# Mutating a minibinder against an XRE family regulator

The target is an XRE family transcriptional regulator from Erysipelotrichales.

Target sequence: MNKIAKVNHPVVKNIVRVINDKGFKQNAIAENAGMTPQALCDVIGDRRILKINEIVRLAAALGVDISELFKTD

Starting binder: DKEAAKKAIIEYFLELRDEVGKDTLVDLLFQAIMFAGDVSDEEIEELVSKISDEELEEMVKELTEIIEEGNFSGFEDAKEKLESLLKKLKAQLQ

Folding the sequences together gives this model.
């Protein structure tokens, strides 16, 4: 696991899971969170560190409490 | 386990700064706090000794903006932890 993946874990995994579980479009979620689709793609691909303000906005766009994104198995 | 994750993030602090930019320092500290709980005054002093005063001032500014702009409904513990971090970082500016 690269350094960026270690920092983004578990938040990125939970974002992907919620998108899939609720049948959302990734590009629509990015736009609602004030991110470009490429920026979210880079975060999901562990090429870019996810910032705190993006976590807050992504939680709102996904319709979940921010604590849901920090859950571990 | 939680302490191991915090230590790993702290170890990568300067390396990640060089790779991804200085504007990620607050995000790295936030992740450490969320995995391991609060960061001690000693840990803060160690991290601050490795960055410039200018970098510390930017971290304080960024963290203030996140606290003021963020919606922490349902996650008030995170807001309290960020406020505690901000207080500790401000103390280091003296």
């Amino acid at each position: 696991m690269n350094k960026i993946a270690k920092v983004n874990h578990p938040v990125v995994k939970n974002i992907v899971r919620v998108i899939n579980d609720k049948g959302f479009k990734q590009n629509a979620i990015a736009e609602n969170a004030g991110m470009t689709p490429q920026a979210l793609c880079d975060v999901i691909g562990d090429r870019r560190i996810l910032k705190i303000n993006e976590i807050v906005r992504l939680a709102a766009a996904l319709g979940v409490d921010i604590s849901e994104l920090f859950k571990t198995d | 386990d939680k302490e191991a994750a915090k230590k790993a993030i702290i170890e990568y602090f300067l390396e990640l700064r060089d790779e991804v930019g200085k504007d990620t320092l607050v995000d790295l500290l936030f992740q450490a706090i969320m995995f391991a709980g609060d960061v001690s005054d000693e840990e803060i002093e160690e991290l601050v000794s490795k960055i410039s005063d200018e970098e510390l001032e930017e971290m304080v500014k960024e963290l203030t903006e996140i606290i003021e702009e963020g919606n922490f409904s349902g996650f008030e513990d995170a807001k309290e932890k960020l406020e505690s971090l901000l207080k500790k970082l401000k103390a280091q500016l003296q």

All structures here are models, and computation rather than experiment decides whether a mutation strengthens, weakens or maintains binding.

## Variant 1

The starting binder has no reliable docked position, so its D23 (helix 2) and G70 (a loop) have no assignable contacts. What do D23E and G70D do?

Result: The pair is predicted to improve binding greatly and becomes the reference. E23 only grazes target K51 and D70 has no stable partner, so these contacts do not explain the gain.

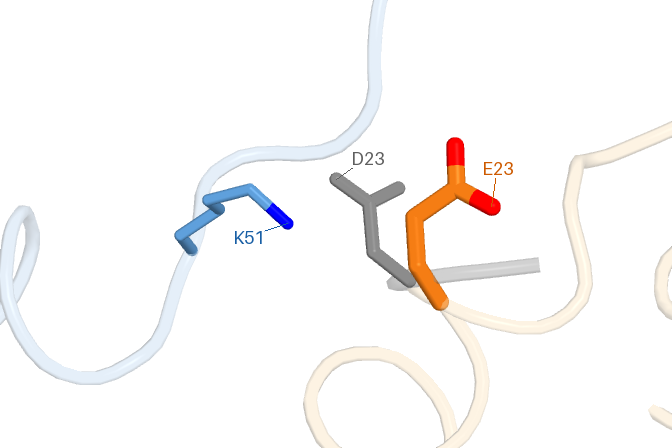
D23E beside target K51, with the old side chain gray, the new one orange and the target blue. In every panel, a dashed line is a polar contact in that particular model; the discussion ignores those that don't recur across predictions.

## Variant 2

In binder helix 1, E15 has no lasting contact, while L16 rests on target K3 and V7. How do E15F and L16Y fare?

Result: The variant scores far below the reference and is dropped. It no longer docks reliably, perhaps because one or both rings are too bulky here.

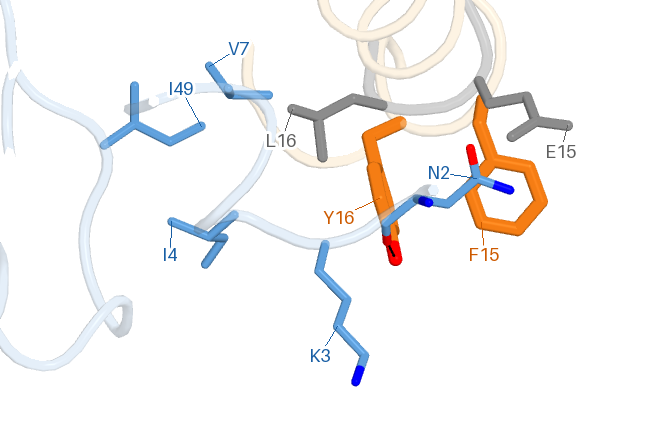
L16Y and E15F near target K3, I4, V7 and I49.

## Variant 3

Binder L28, in helix 2, lies against target V7 and I49. What follows from shortening it with L28A?

Result: L28A is predicted to stabilize the complex and is kept. A28 still touches target V7, and binder V20, Q31 and F35 gain contacts with target I49, I55 and H9, respectively, though Y12 leaves target V7 and F35 leaves target V11. The smaller side chain probably lets the helix settle more snugly.

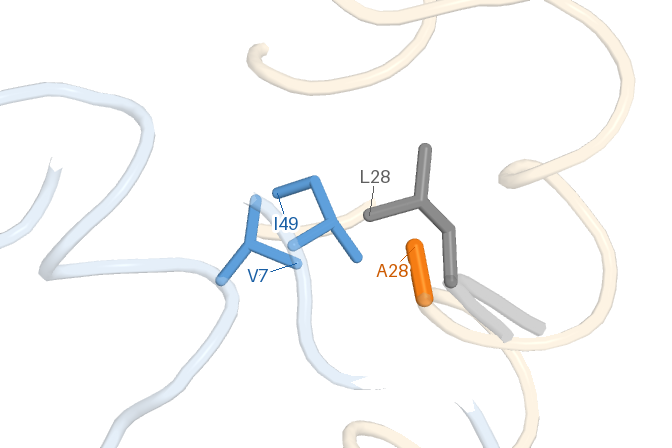
L28A with target V7 and I49.

## Variant 4

Binder A28 touches target V7, and loop residue F75 sits among target V56, A59, D65 and I66. What is the effect of A28E with F75L?

Result: Predicted binding is severely impaired, and the reference stands. No dependable binding mode remains. A charge against valine or a smaller side chain on the largely nonpolar patch could each be responsible.

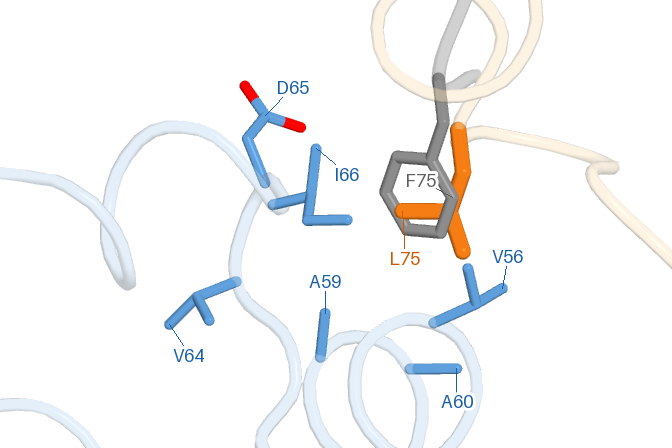
F75L with target V56, A59, A60, V64, D65 and I66.

## Variant 5

Binder L16 touches target K3, F35 (helix 2) covers target H9, P10 and T72, and I66 (helix 4) meets target I52. How does the combination of L16I, F35R and I66V compare?

Result: It scores above the reference and replaces it. I16 has no persistent contact, V66 stays on target I52, and R35 lies on target P10 while hydrogen bonding to the backbone of target H9. That bond may help, but the three effects cannot be separated.

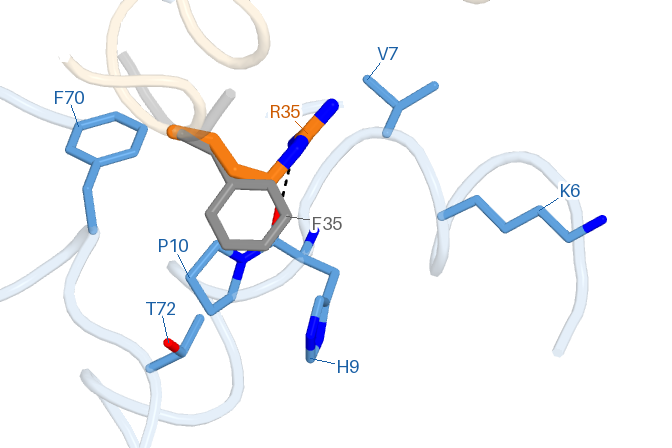
F35R near target K6, V7, H9, P10 and T72.

## Variant 6

Binder R35 contacts target P10 and bonds to the backbone of target H9. What happens with R35M?

Result: The mutation is predicted to destabilize the complex sharply and is discarded. M35 still reaches target P10, but its side chain cannot donate the hydrogen bond, suggesting that arginine's polar tip matters.

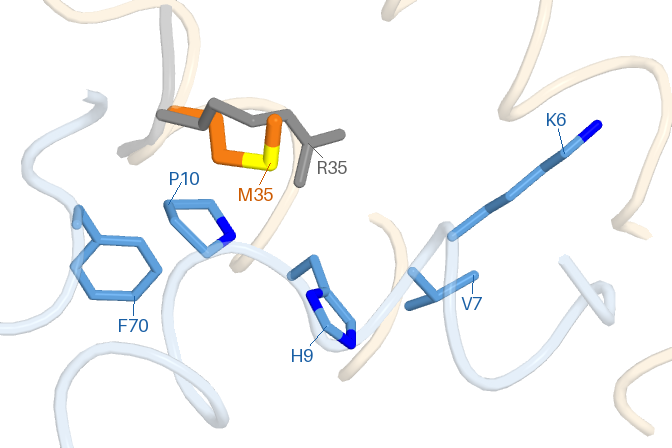
R35M near target K6, V7, H9 and P10.

## Variant 7

In binder helix 2, D27 nestles against target K51 and I52, forming a salt bridge with the lysine and a hydrogen bond to the isoleucine's backbone. Binder E62 (helix 4) also pairs with target K51, and loop residue N71 brushes target V56 and R57. What do D27I, E62Q and N71Q do?

Result: They are predicted to impair binding and are not kept. I27 only skims the target, Q62 loses its partner, and Q71 leans on target R57. The lost salt bridges probably outweigh new contacts elsewhere.

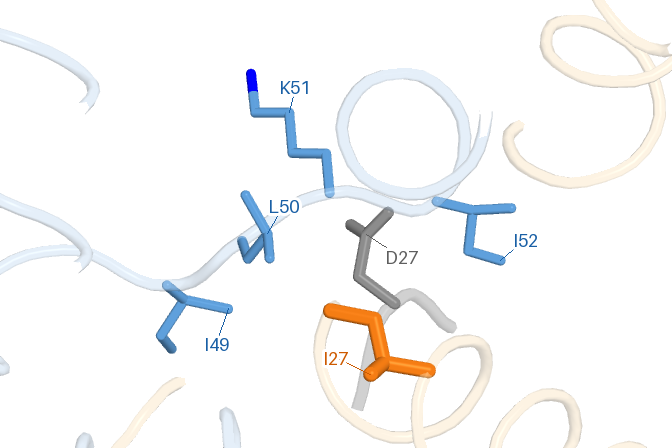
D27I with target I49, L50, K51 and I52.

## Variant 8

Binder F30 (helix 2) spans target I52, I55 and F70. Binder E69 (helix 4) hydrogen bonds to target N53 and pairs with target R57. How do F30L and E69M fare?

Result: This variant falls far below the reference, which stays. L30 reaches only target I52, while M69 touches the old partners without polar bonds. Either loss could matter, as could binder D27 losing its hydrogen bond.

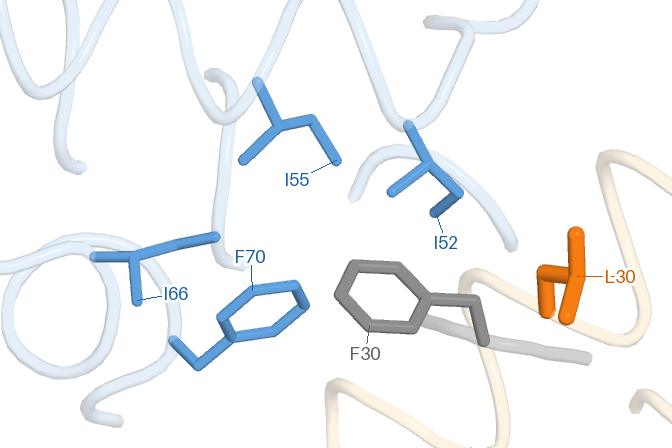
F30L with target I52, I55, I66 and F70.

## Variant 9

The backbone of binder E23 hydrogen bonds to target K51, with which binder E62 forms a salt bridge. What follows from E23D and E62M?

Result: The pair is predicted to impair binding heavily and is set aside. D23 keeps the backbone bond, but M62 has no stable contact. The missing salt bridge is a plausible cause, though E23D may contribute.

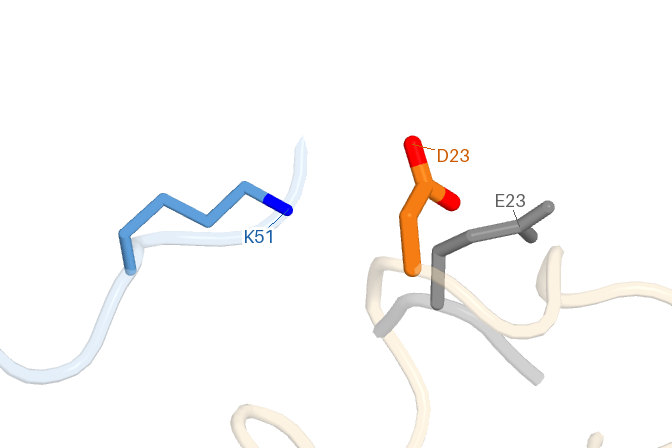
E23D beside target K51.

## Variant 10

Binder T24, in helix 2, rests on target I49. What does T24D do?

Result: It is predicted to improve binding and becomes the reference. D24 keeps that contact and adds a salt bridge to target K51. Further negative charge beside this lysine likely explains the gain.

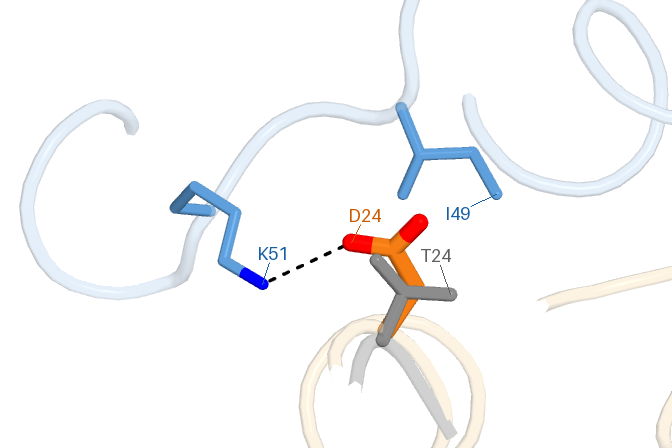
T24D with target I49 and K51.

## Variant 11

Binder E23 bonds through its backbone to target K51, and L82 (helix 5) touches target I52. How does E23D with L82Y compare?

Result: It scores well below the reference and is dropped. D23 scarcely reaches target K51. Y82 extends to target V56, but binder V26 and D27 lose packing against target I52. The ring may crowd its neighbours, although E23D could also be responsible.

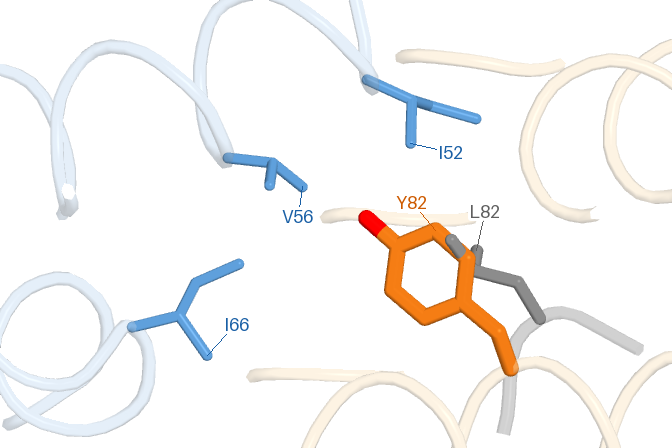
L82Y with target I52, V56 and I66.

## Variant 12

Binder E23 bonds to target K51, and D27 grips both target K51 and I52. What happens with E23H and D27S?

Result: The complex is predicted to be strongly destabilized, so neither is retained. H23 has no lasting contact, and S27 bonds to the backbone of target L50 instead. Binder D24 and E62 also lose their salt bridges to target K51, suggesting that these acids work as a cluster.

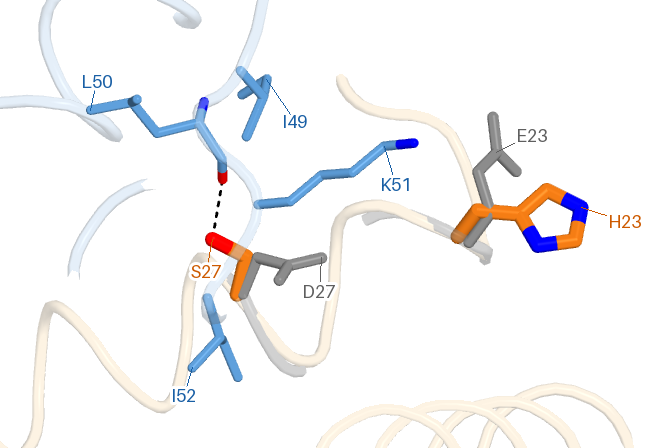
D27S and E23H with target I49, L50, K51 and I52.

## Variant 13

Binder V66 lies against target I52. What is the effect of V66T?

Result: Predicted binding is essentially unchanged, and the reference keeps valine. Threonine, similar in shape, holds the same contact. Shifts elsewhere may cancel: binder D70 gains a salt bridge to target R57, while E62 loses its own to target K51.

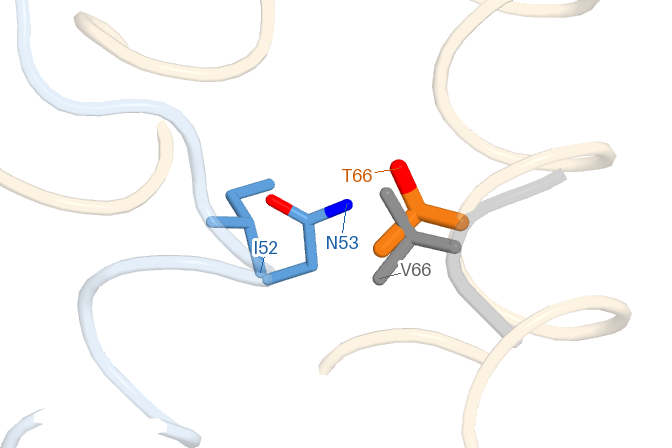
V66T with target I52 and N53.

## Variant 14

Binder D27 pairs with target K51 and bonds to the backbone of target I52. How does D27Y alone fare?

Result: It is predicted to impair binding drastically and is discarded. The binder no longer finds a reliable position. As with isoleucine and serine, the likely problem is the missing carboxylate, here perhaps compounded by bulk.

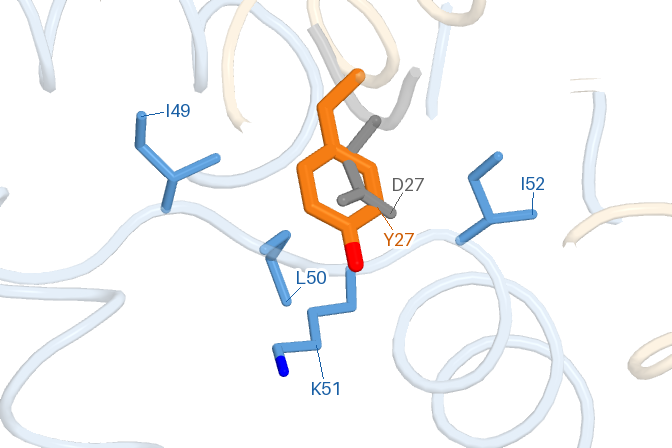
D27Y with target I49, L50, K51 and I52.

## Variant 15

Binder E19, in helix 1, lies along target K3. What does the charge reversal E19R do?

Result: The variant scores level with the reference, which stays. R19 still lies along target K3 and adds a hydrogen bond from its own backbone. Neither interaction requires a particular charge, which may explain the tolerance.

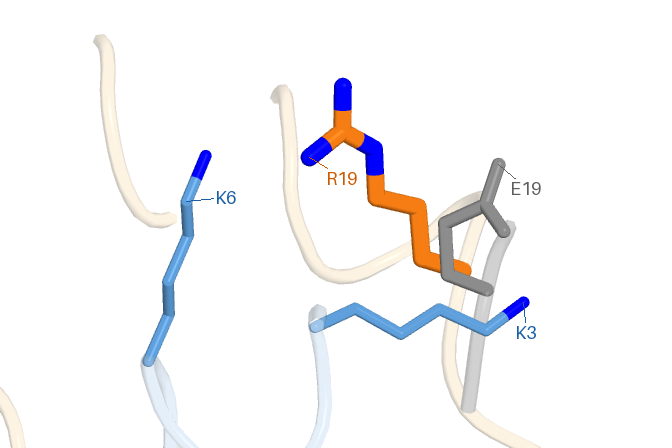
E19R with target K3 and K6.

## Variant 16

Binder D27 engages target K51 and I52, and E62 has paired with the same lysine. What follows from D27G and E62F?

Result: The pair is predicted to destabilize the complex severely and is not kept. Reliable docking disappears, plausibly because target K51 loses acidic partners. Glycine may also loosen helix 2.

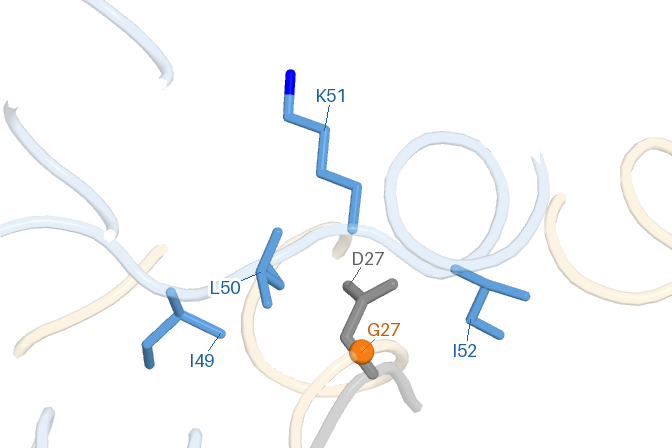
D27G with target I49, L50, K51 and I52.

## Variant 17

Binder Y12 (helix 1) just grazes target K6 and V7, and L47 (helix 3) has no stable target contact. How do Y12L and L47V compare?

Result: Together they score above the reference and are carried forward. L12 settles against target K6, while V47 still has no partner. Leucine may fit better, but binder V26 and F30 lose some packing, so the contacts leave the gain partly unexplained.

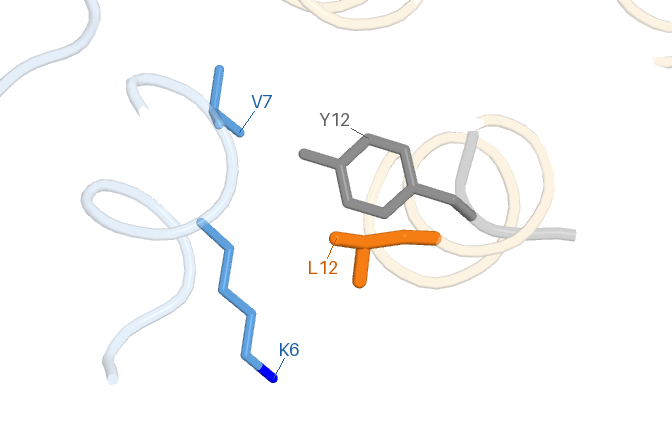
Y12L with target K6 and V7.

## Variant 18

Binder R35 now rests on target H9 and P10, and F75 covers target V56, A59, A60, D65 and I66. What do R35F and F75M do?

Result: They are predicted to impair binding greatly, leaving the reference in place. F35 touches target P10 and T72, M75 reaches only target V56 and I66, and binder Q31 loses its hydrogen bond to target N8. Losing arginine's polar tip and losing the broad ring at 75 may both be costly.

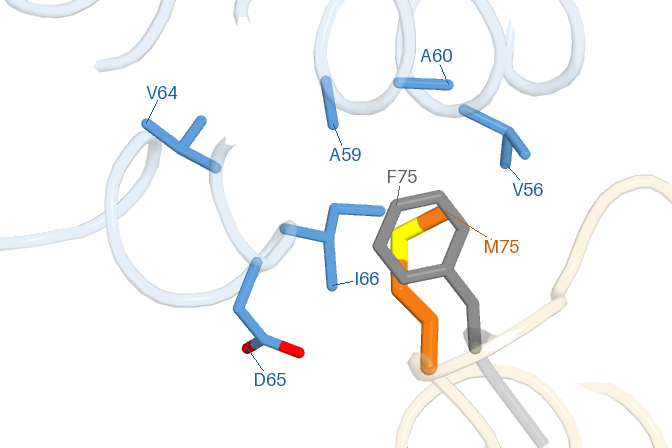
F75M with target V56, A59, A60, V64, D65 and I66.

## What this target wants from a binder

The best design is variant 17, which scores far above the start and has a confidently modelled interface. It carries Y12L, L16I, D23E, T24D, L28A, F35R, L47V, I66V and G70D.

Final binder: DKEAAKKAIIELFLEIRDEVGKEDLVDALFQAIMRAGDVSDEEIEEVVSKISDEELEEMVKELTEVIEEDNFSGFEDAKEKLESLLKKLKAQLQ

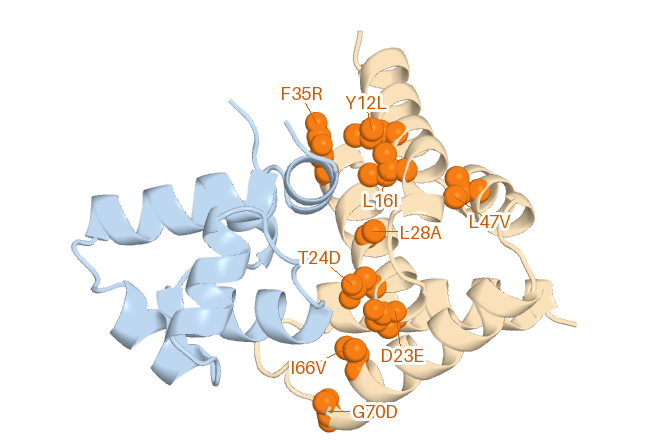
The final complex, with the target pale blue, the binder pale orange and side chains changed from the start as orange spheres.

The predictions favor acids around target K51. Binder D24 and D27 form salt bridges with it, and D27 also bonds to the backbone of target I52. Every variant replacing D27, E23 or E62 scores lower, although only D27 is changed alone.

Elsewhere on binder helix 2, they favor small alanine at 28 against target V7, and arginine over methionine at 35 beside target H9 and P10. Binder Q31 supplies hydrogen bonds to target N8 and the backbone of target L50.

Nonpolar side chains carry much of the rest: binder F30, V66 and L82 surround target I52, M34 meets target F70, and F75 covers the patch around target V56 and I66. Binder E69 adds polar bonds to target N53 and R57. Threonine at binder position 66 and arginine at 19 are tolerated.

The predictions chiefly discourage removing acids near target K51. On evidence from combined mutations only, they also discourage replacing binder F30, F75 or E69, and adding aromatic bulk at binder positions 15, 16 or 82.